# Tuning a nanobody against an SprT-like protein

The target is an SprT-like domain-containing protein from unclassified Caudoviricetes.

Target sequence: MKNRNVISVVGGVKHERHIAEKCVAHMIDKLMPRMKTLDIEVEIKNIPGSAIGYCDMQDTNREFTLEIQKGLTLKELVTTVVHEMIHVKQYARKEMDVEGKTWKRCFVVEGTGYYDLPWEKEAYRLQDKYAQSVWDADIL

Starting nanobody, numbered sequentially rather than by an antibody scheme: QVQLVESGGGLVQVGGSLRLSCVVSGSDFEKVAIGWYRQAPGKRREMVADISSDGSTDYAGSVKGRFTISRDNAKKTSYLQMNNVKPEDTGVYYCRLDDERRYWGQGTQVTVSS

A model of the two together, with the target as the first chain:
């Protein structure tokens, strides 16, 4: 049984990896301070789609891969990592399912647009607050 | 509803070849990126190859020169041609569609044997 969280960051350039690691650690402390079994890999890369970040749950709701677009500005990088870590919290607390059909045990209407999905609405609503908390902590 | 169905997996001898297919429905296929990922037991799912909507490709270093990703927009299908396969290529292969959301197929097993 794991008794400490694991954060690994690969790809991108050195300062991007440093910033991502610090942001992930900060967000664990803010959103999931009692969780000690998280395993989070951050891949900084050219993402082929239109989005600049993704959160993929692996085999369990304690194991995640975050994909973050390479070459973001500092502000974009912090905000994007914060956004994806809100999704980590949503999975880890079982607030949404991996198939994207339920939110807090209630079915979501099929065909709901991306920006109207409740997990995305929460993430967009909270990301600026938590990004500010990264800046206020002066940890970068 | 977006659906991805992989096929073409199976048993292949070391040094042999295999072609995987991923048929996509429920999306505007011409505008999306498609990726192939693989997962061995007990390991994280890893990128193998991806292809953007404009046809640009990227490969994992371990497969570069041996695997080729392609897409046929008319058939809404992505292909992964696997040549000169190695034991470390064994695993479940998933296709992934990247739009505003990310979608995964159910996977197809590839087993490389001597």
């Amino acid at each position: 049984m794991k008794n400490r969280n694991v954060i690994s960051v690969v790809g991108g350039v050195k300062h991007e990896r440093h910033i991502a690691e610090k942001c992930v650690a900060h967000m664990i402390d803010k959103l999931m301070p009692r969780m000690k079994t998280l395993d989070i890999e951050v891949e900084i890369k050219n993402i082929p789609g239109s989005a600049i970040g993704y959160c993929d749950m692996q085999d369990t709701n304690r194991e995640f891969t975050l994909e973050i677009q390479k070459g973001l500005t500092l502000k974009e990088l912090v905000t994007t990592v914060v956004h994806e870590m809100i999704h980590v919290k949503q999975y880890a607390r079982k607030e949404m399912d991996v198939e994207g059909k339920t939110w807090k045990r209630c079915f979501v209407v099929e065909g709901t647009g991306y920006y109207d999905l409740p997990w995305e609405k929460e993430a967009y609503r909270l990301q600026d607050k938590y990004a500010q908390s990264v800046w206020d902590a002066d940890i970068l | 509803q977006v659906q991805l169905v992989e096929s073409g997996g199976g048993l292949v001898q070391v040094g042999g070849s295999l072609r995987l297919s991923c048929v996509v429905s429920g999306s505007d296929f011409e505008k999306v990126a498609i990726g192939w990922y693989r997962q061995a037991p007990g390991k994280r799912r890893e990128m193998v190859a991806d292809i953007s909507s404009d046809g640009s490709t990227d490969y994992a270093g371990s497969v570069k020169g041996r695997f080729t990703i392609s897409r046929d927009n008319a058939k809404k299908t992505s292909y992964l041609q696997m040549n000169n396969v190695k034991p470390e290529d064994t695993g479940v292969y998933y296709c992934r569609l990247d739009d505003e959301r990310r979608y995964w197929g159910q996977g197809t097993q590839v087993t490389v044997s001597s």

All structures and binding outcomes here are computed, and none is measured.

## Around binder position 101

Would a variant changing binder aspartate 50 to proline and arginine 101 to glutamine be preferred over the starting design?

Prediction: No, the two bind about equally well. Binder Pro50, in CDR2, rests against target Pro48 as the aspartate does. In CDR3, Gln101 keeps the arginine's contact with target Leu117, reaches target Tyr114 and hydrogen bonds to the backbone of target Thr112. The extra contacts bring no net advantage, so the starting design stays.

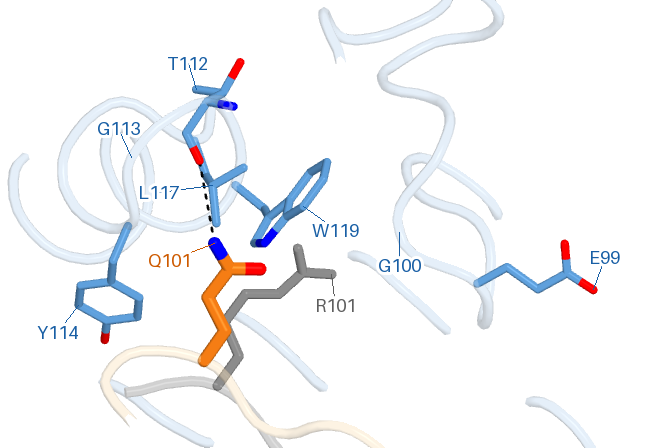
Arginine 101 to glutamine, with the old side chain gray, the new one orange and target residues, including Thr112, Tyr114 and Leu117, blue. Only one of the repeated predictions is pictured each time, with dashes for its possible hydrogen bonds; a bond that most other predictions lack is treated as absent in the text.

Does mutating binder arginine 101 to proline leave affinity intact?

Prediction: No, affinity drops. Arg101 lies against target Leu117, whereas the proline variant has no reliable placement on the target. Proline is short and restricts the backbone, so it may both lose reach and distort CDR3.

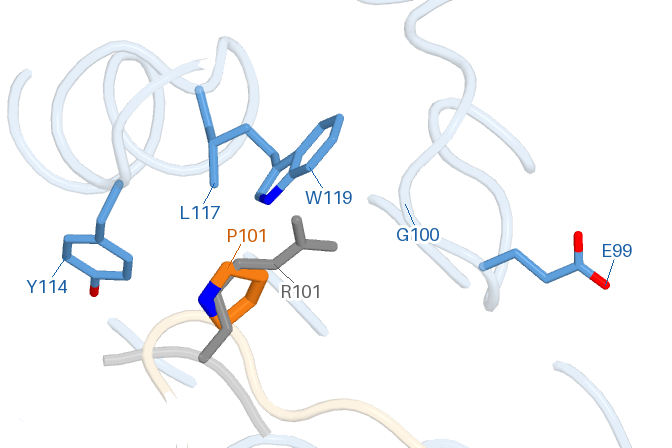
Arginine 101 to proline, near target Tyr114, Leu117 and Trp119.

Would changing binder arginine 101 to valine and arginine 102 to tyrosine improve on the starting design?

Prediction: No, it is a large setback. Besides replacing the side chain that meets target Leu117, this removes binder Arg102, which touches target Tyr54 and forms salt bridges with target Asp56 and Glu67. Losing that charge pairing is a plausible cost, but the variant's binding geometry is uncertain and the two mutations cannot be separated.

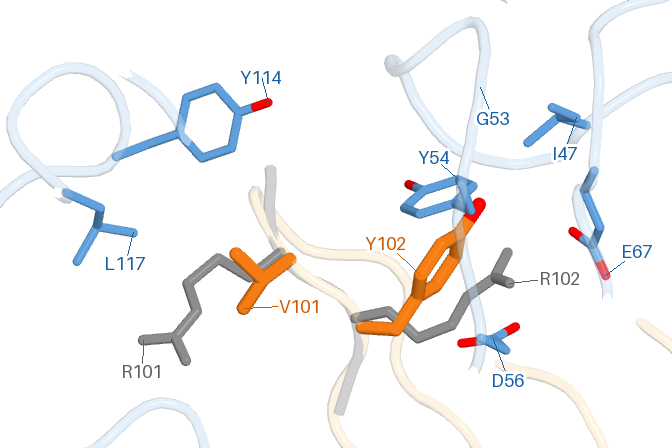
Arginine 101 to valine and arginine 102 to tyrosine, overlaid on the earlier pose near target Tyr54, Asp56, Glu67 and Leu117.

Does a variant taking binder aspartate 99 to glycine and arginine 101 to tyrosine bind less well than the starting design?

Prediction: Yes, less well. Binder Asp99 hydrogen bonds to target Tyr54 through its backbone. Glycine could do the same in principle, but it may make CDR3 too flexible, or the new ring may fit poorly beside target Leu117. No dependable structure emerges to decide between these ideas.

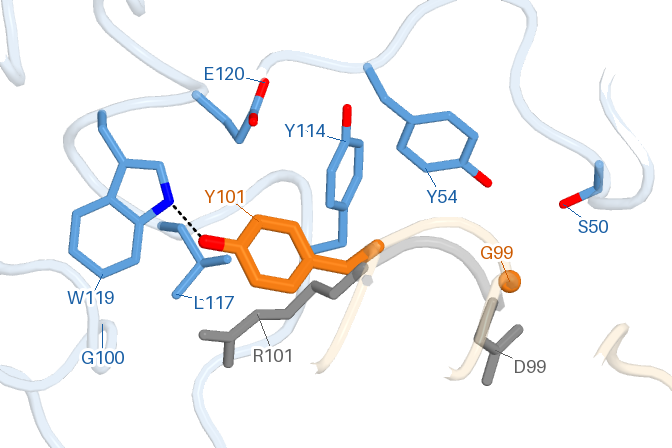
Aspartate 99 to glycine and arginine 101 to tyrosine, near target Tyr54, Tyr114 and Leu117.

Would changing binder alanine 33 to threonine and glutamate 100 to tyrosine tighten or loosen the grip on the target?

Prediction: Loosen it, by a lot. In the starting design, Ala33 of CDR1 sits against target Pro48, and Glu100 of CDR3 against target Tyr114. Both replacements are bulkier, so crowding at either site is possible, though the modelled complex is too uncertain to show it.

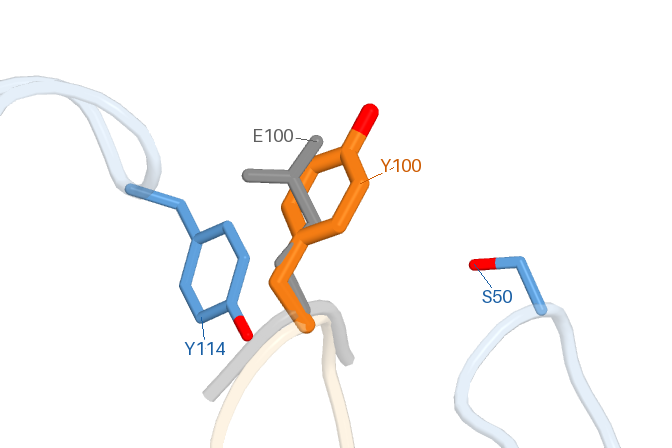
Glutamate 100 to tyrosine, with target Ser50 and Tyr114.

## Binder CDR3 and the target strand at Tyr54

Is the effect of mutating binder aspartate 98 to leucine and arginine 102 to valine enhancing, neutral or detrimental?

Prediction: Strongly detrimental. Both original residues contact target Tyr54, and the variant finds no convincing way to dock. Valine is short and branches next to the backbone, so it may be a poor substitute for arginine along this strand of the target.

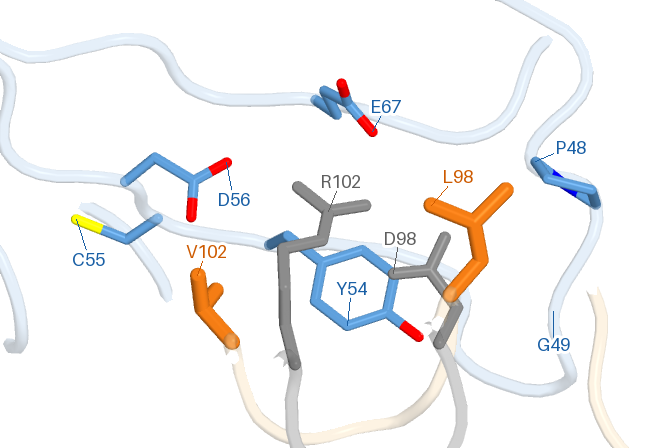
Aspartate 98 to leucine and arginine 102 to valine, overlaid on the earlier pose near target Pro48, Tyr54, Asp56 and Glu67.

Would a variant changing binder aspartate 99 to glutamate and arginine 102 to proline be preferred for engaging the target?

Prediction: No, the starting design binds far better. Glutamate keeps the charge of binder Asp99, whose backbone bonds to target Tyr54, while proline cannot reproduce the arginine's salt bridges to target Asp56 and Glu67. Proline looks like the more disruptive change, but that is an inference with no trustworthy structure behind it.

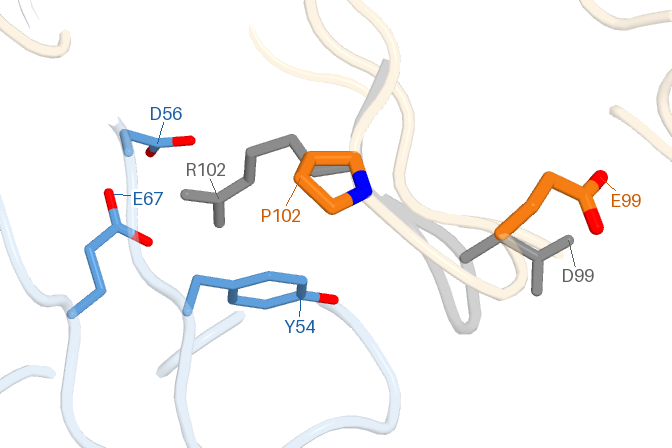
Aspartate 99 to glutamate and arginine 102 to proline, overlaid on the earlier pose near target Tyr54, Asp56 and Glu67.

Does changing binder aspartate 98 to leucine and arginine 102 to histidine leave affinity where it is?

Prediction: No, affinity rises greatly, and this variant becomes the best design so far. Binder Leu98 touches target Pro48 as well as Tyr54, while binder His102 stays against that tyrosine and gives up the arginine's salt bridges. Elsewhere, binder Arg45 pairs with target Asp56, binder Tyr37 settles against target Glu67, and binder Arg96 meets target Tyr54.

A nonpolar side chain probably suits the target's proline and tyrosine rings better than a charged aspartate does. Yet the same leucine fares badly alongside Val102, so the choice at binder position 102 matters too, and salt bridges from that position are evidently dispensable.

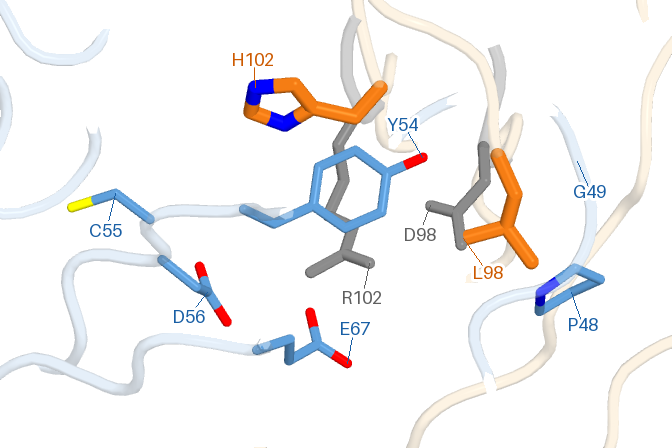
Aspartate 98 to leucine and arginine 102 to histidine, near target Pro48, Tyr54, Asp56 and Glu67.

Would mutating binder leucine 98 to tyrosine improve on the best design so far?

Prediction: Yes, it is an improvement, and Tyr98 is carried forward with His102. The tyrosine keeps the contacts with target Pro48 and Tyr54 and extends to target Ile47, suggesting that a broad ring covers this nonpolar patch more fully. Binder Tyr37 gains a hydrogen bond to target Lys45, and binder His102 gains one to the backbone of target Cys55.

There are trade-offs. Binder Arg96 leaves target Tyr54 and nears the like charge of target Lys45, binder Tyr37 sits less snugly on target Glu67, and binder Arg101 loses a hydrogen bond to the backbone of target Thr112.

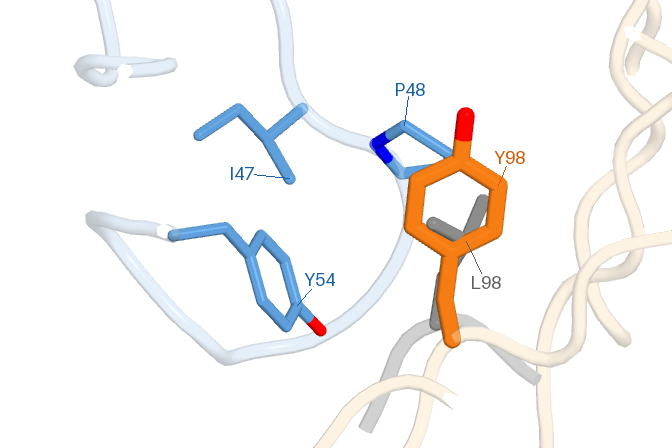
Leucine 98 to tyrosine, with target Ile47, Pro48 and Tyr54.

Does a variant taking binder histidine 102 to proline bind less well than the best design so far?

Prediction: Yes, it binds more weakly. Proline still touches target Tyr54 and Asp56 but lacks the hydrogen bond to the backbone of target Cys55, probably because it has no donor to offer. Binder Arg44 and Arg45 also lose hold of target Gln58, and binder Arg101 of target Tyr114. A new hydrogen bond from binder Trp104 to target Asp56 apparently cannot compensate.

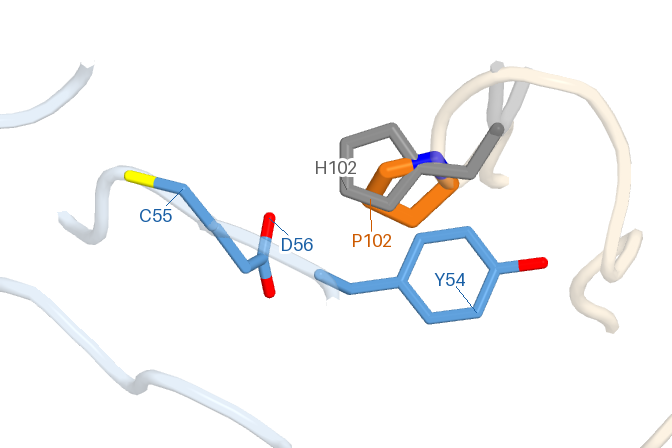
Histidine 102 to proline, with target Tyr54, Cys55 and Asp56.

## Across the three binder loops

Would changing binder alanine 33 to glycine and arginine 101 to proline tighten or loosen the grip?

Prediction: Loosen it. Binder Gly33 trades the alanine's contact with target Pro48 for a hydrogen bond between backbones, and binder Pro101 keeps target Tyr114 but loses Leu117. Binder His102 also loses its bond to target Cys55. New contacts from binder Tyr98 to target Lys45, and from binder Glu100 to target Ala51 and Tyr115, do not rescue the variant. Proline is the likelier cause, since it hurts the starting design on its own.

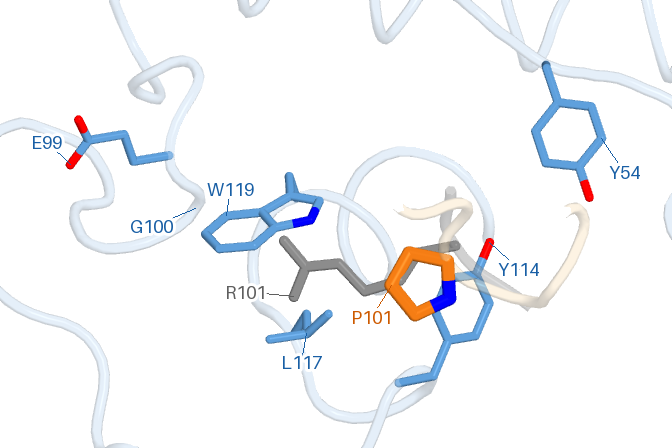
Arginine 101 to proline, near target Tyr54, Tyr114 and Leu117.

Is changing binder aspartate 54 to glycine and histidine 102 to proline enhancing, neutral or detrimental for affinity?

Prediction: Detrimental. Binder position 54, in CDR2, makes no lasting contact with the target as either residue. Binder Pro102 keeps only target Tyr54, and binder Arg101 parts from target Tyr114 and Leu117, although binder Trp104 again bonds to target Asp56. The outcome resembles that of the proline alone, which suggests that the glycine does little.

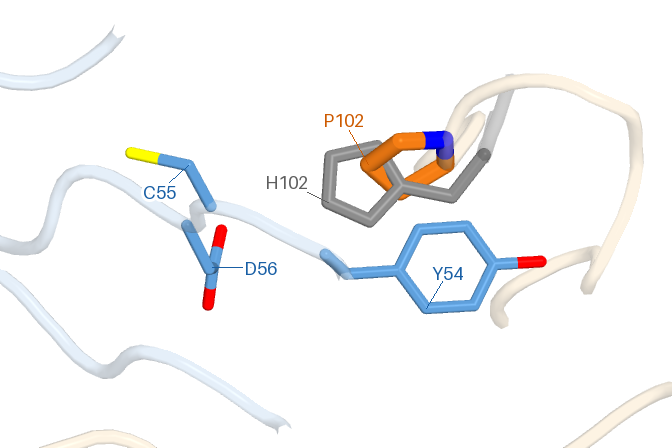
Histidine 102 to proline, beside target Tyr54, Cys55 and Asp56.

Would a variant taking binder tyrosine 98 to aspartate and glutamate 100 to leucine be preferred over the best design so far?

Prediction: No, the best design so far binds far better. The variant cannot be placed with any certainty. A small charged group probably leaves target Ile47, Pro48 and Tyr54 poorly covered, though replacing the glutamate beside target Tyr114 may also contribute.

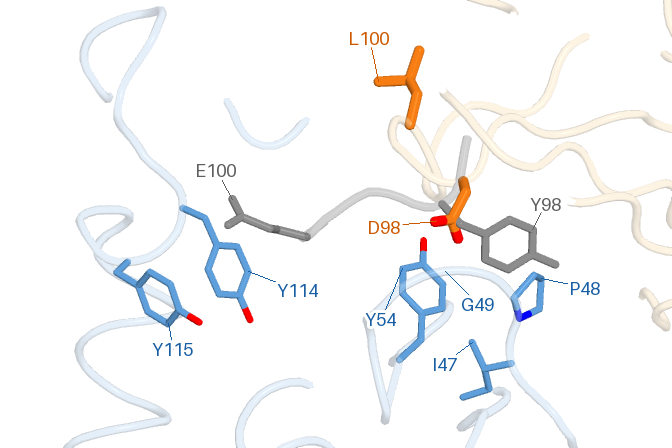
Tyrosine 98 to aspartate and glutamate 100 to leucine, near target Ile47, Pro48, Tyr54 and Tyr114.

## Binder position 96 and target Glu67

Does mutating binder arginine 96 to glycine and aspartate 99 to glutamate leave affinity intact?

Prediction: No, affinity falls sharply. Arg96, at the base of CDR3, forms a salt bridge with target Glu67 that glycine cannot make. With no reliable structure for the variant, it is unclear whether binder position 99 keeps its backbone bond to target Tyr54, and either mutation could be responsible.

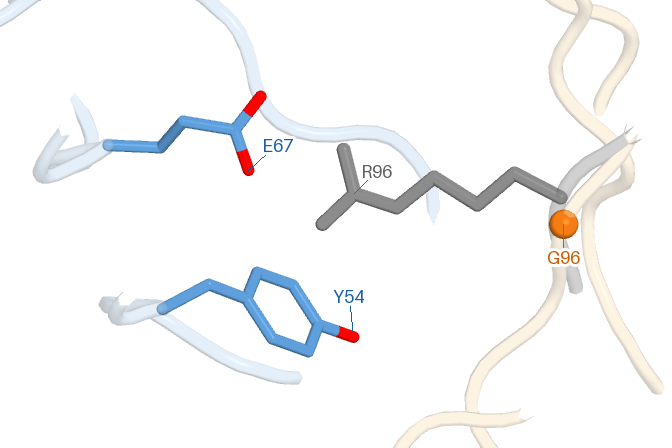
Arginine 96 to glycine, overlaid on the earlier pose with target Tyr54 and Glu67.

Would changing only binder arginine 96 to methionine improve on the best design so far?

Prediction: No, it is a major setback. Methionine keeps much of the arginine's length without its charge, and no clear binding arrangement results. This suggests that the salt bridge to target Glu67 is worth much more than any relief from repulsion by target Lys45.

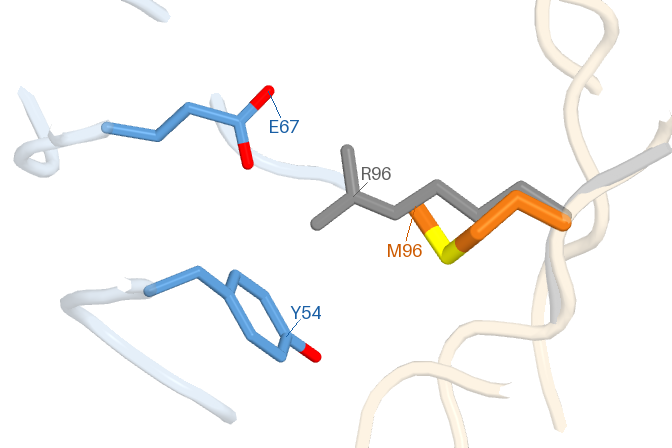
Arginine 96 to methionine, overlaid on the earlier pose with target Tyr54 and Glu67.

## Around the target loop at Pro48

Does a variant taking binder serine 52 to threonine bind less well than the best design so far?

Prediction: No, about as well. This CDR2 residue only grazes target Pro48 in either form, so the added methyl group seems to have little to act on. The serine is retained.

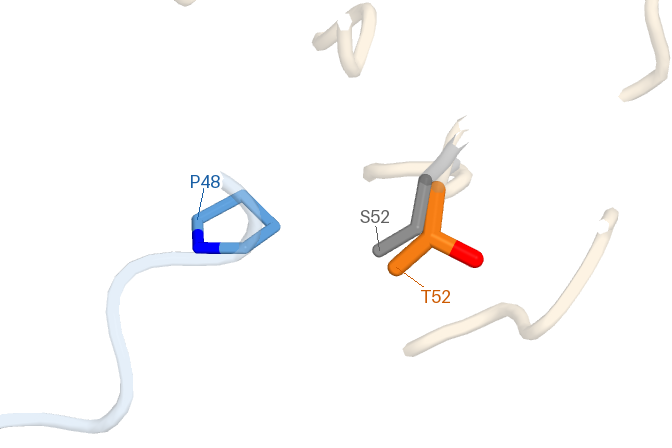
Serine 52 to threonine, with target Pro48.

Would changing binder serine 52 to lysine and glutamate 100 to tyrosine tighten or loosen the grip?

Prediction: Likely neither, and the mutations are not kept. The longer lysine makes fuller contact with target Pro48, and the tyrosine lies against target Tyr114 as the glutamate does. Tolerance of binder Tyr100 here casts suspicion on Thr33 in their earlier pairing, although the surrounding design differs.

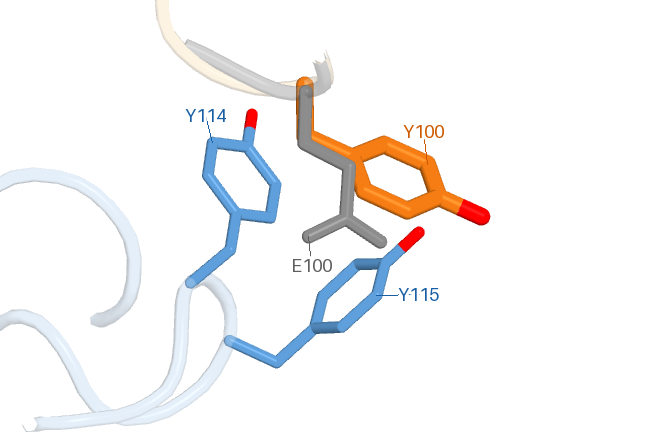
Glutamate 100 to tyrosine, with target Tyr114 and Tyr115.

Is mutating binder tyrosine 98 to valine enhancing, neutral or detrimental?

Prediction: Severely detrimental. Valine touches target Pro48 and Tyr54 but misses Ile47, and the binder shifts on the target. Binder Tyr37 loses its hydrogen bond to target Lys45, and binder Arg45 trades its salt bridge with target Asp56 for a bond to the backbone of target Met57. New salt bridges join binder Asp50 to target Lys45 and binder Arg96 to target Asp56, without making up the loss. Binder position 98 appears to need size as well as a nonpolar surface.

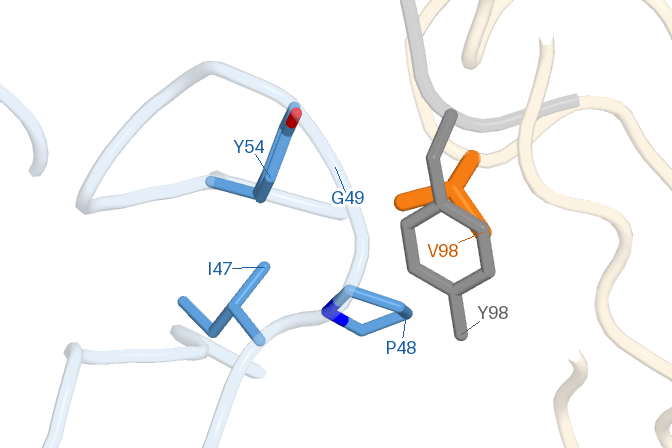
Tyrosine 98 to valine, near target Ile47, Pro48 and Tyr54.

## The whole interface

The best design overall carries aspartate 98 to tyrosine and arginine 102 to histidine, and it is predicted to bind far better than the start.

Final sequence: QVQLVESGGGLVQVGGSLRLSCVVSGSDFEKVAIGWYRQAPGKRREMVADISSDGSTDYAGSVKGRFTISRDNAKKTSYLQMNNVKPEDTGVYYCRLYDERHYWGQGTQVTVSS

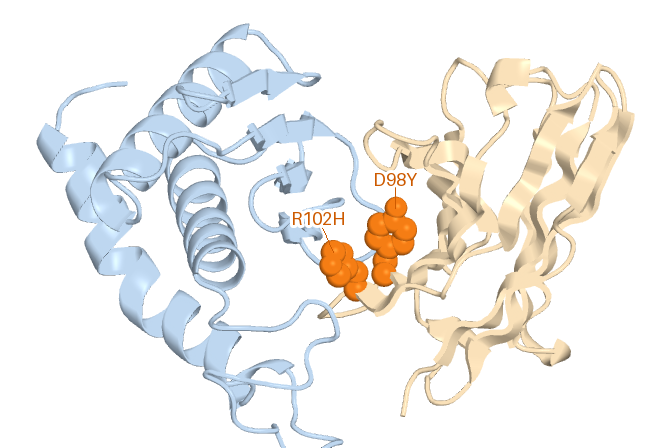
The final complex, with the target pale blue, the binder pale orange and the changed side chains, Tyr98 and His102, as orange spheres.

The predictions favor a binder built around three CDR3 positions. Position 98 does best with a large aromatic side chain spanning target Ile47, Pro48 and Tyr54. Position 102 does best with histidine, which lies along target Tyr54 and Asp56 and hydrogen bonds to the backbone between them. Position 96 calls for a positive charge facing target Glu67. The binder's framework residues Tyr37, Gln39, Arg44, Arg45 and Trp104 add largely polar contacts in the modelled complex, though no variant tests them.

Binder positions 50, 52 and 100 appear to allow some change, as does glutamine at 101, but with no predicted gain. The predictions argue against proline at 101 or 102, a small side chain at 98 and an uncharged one at 96.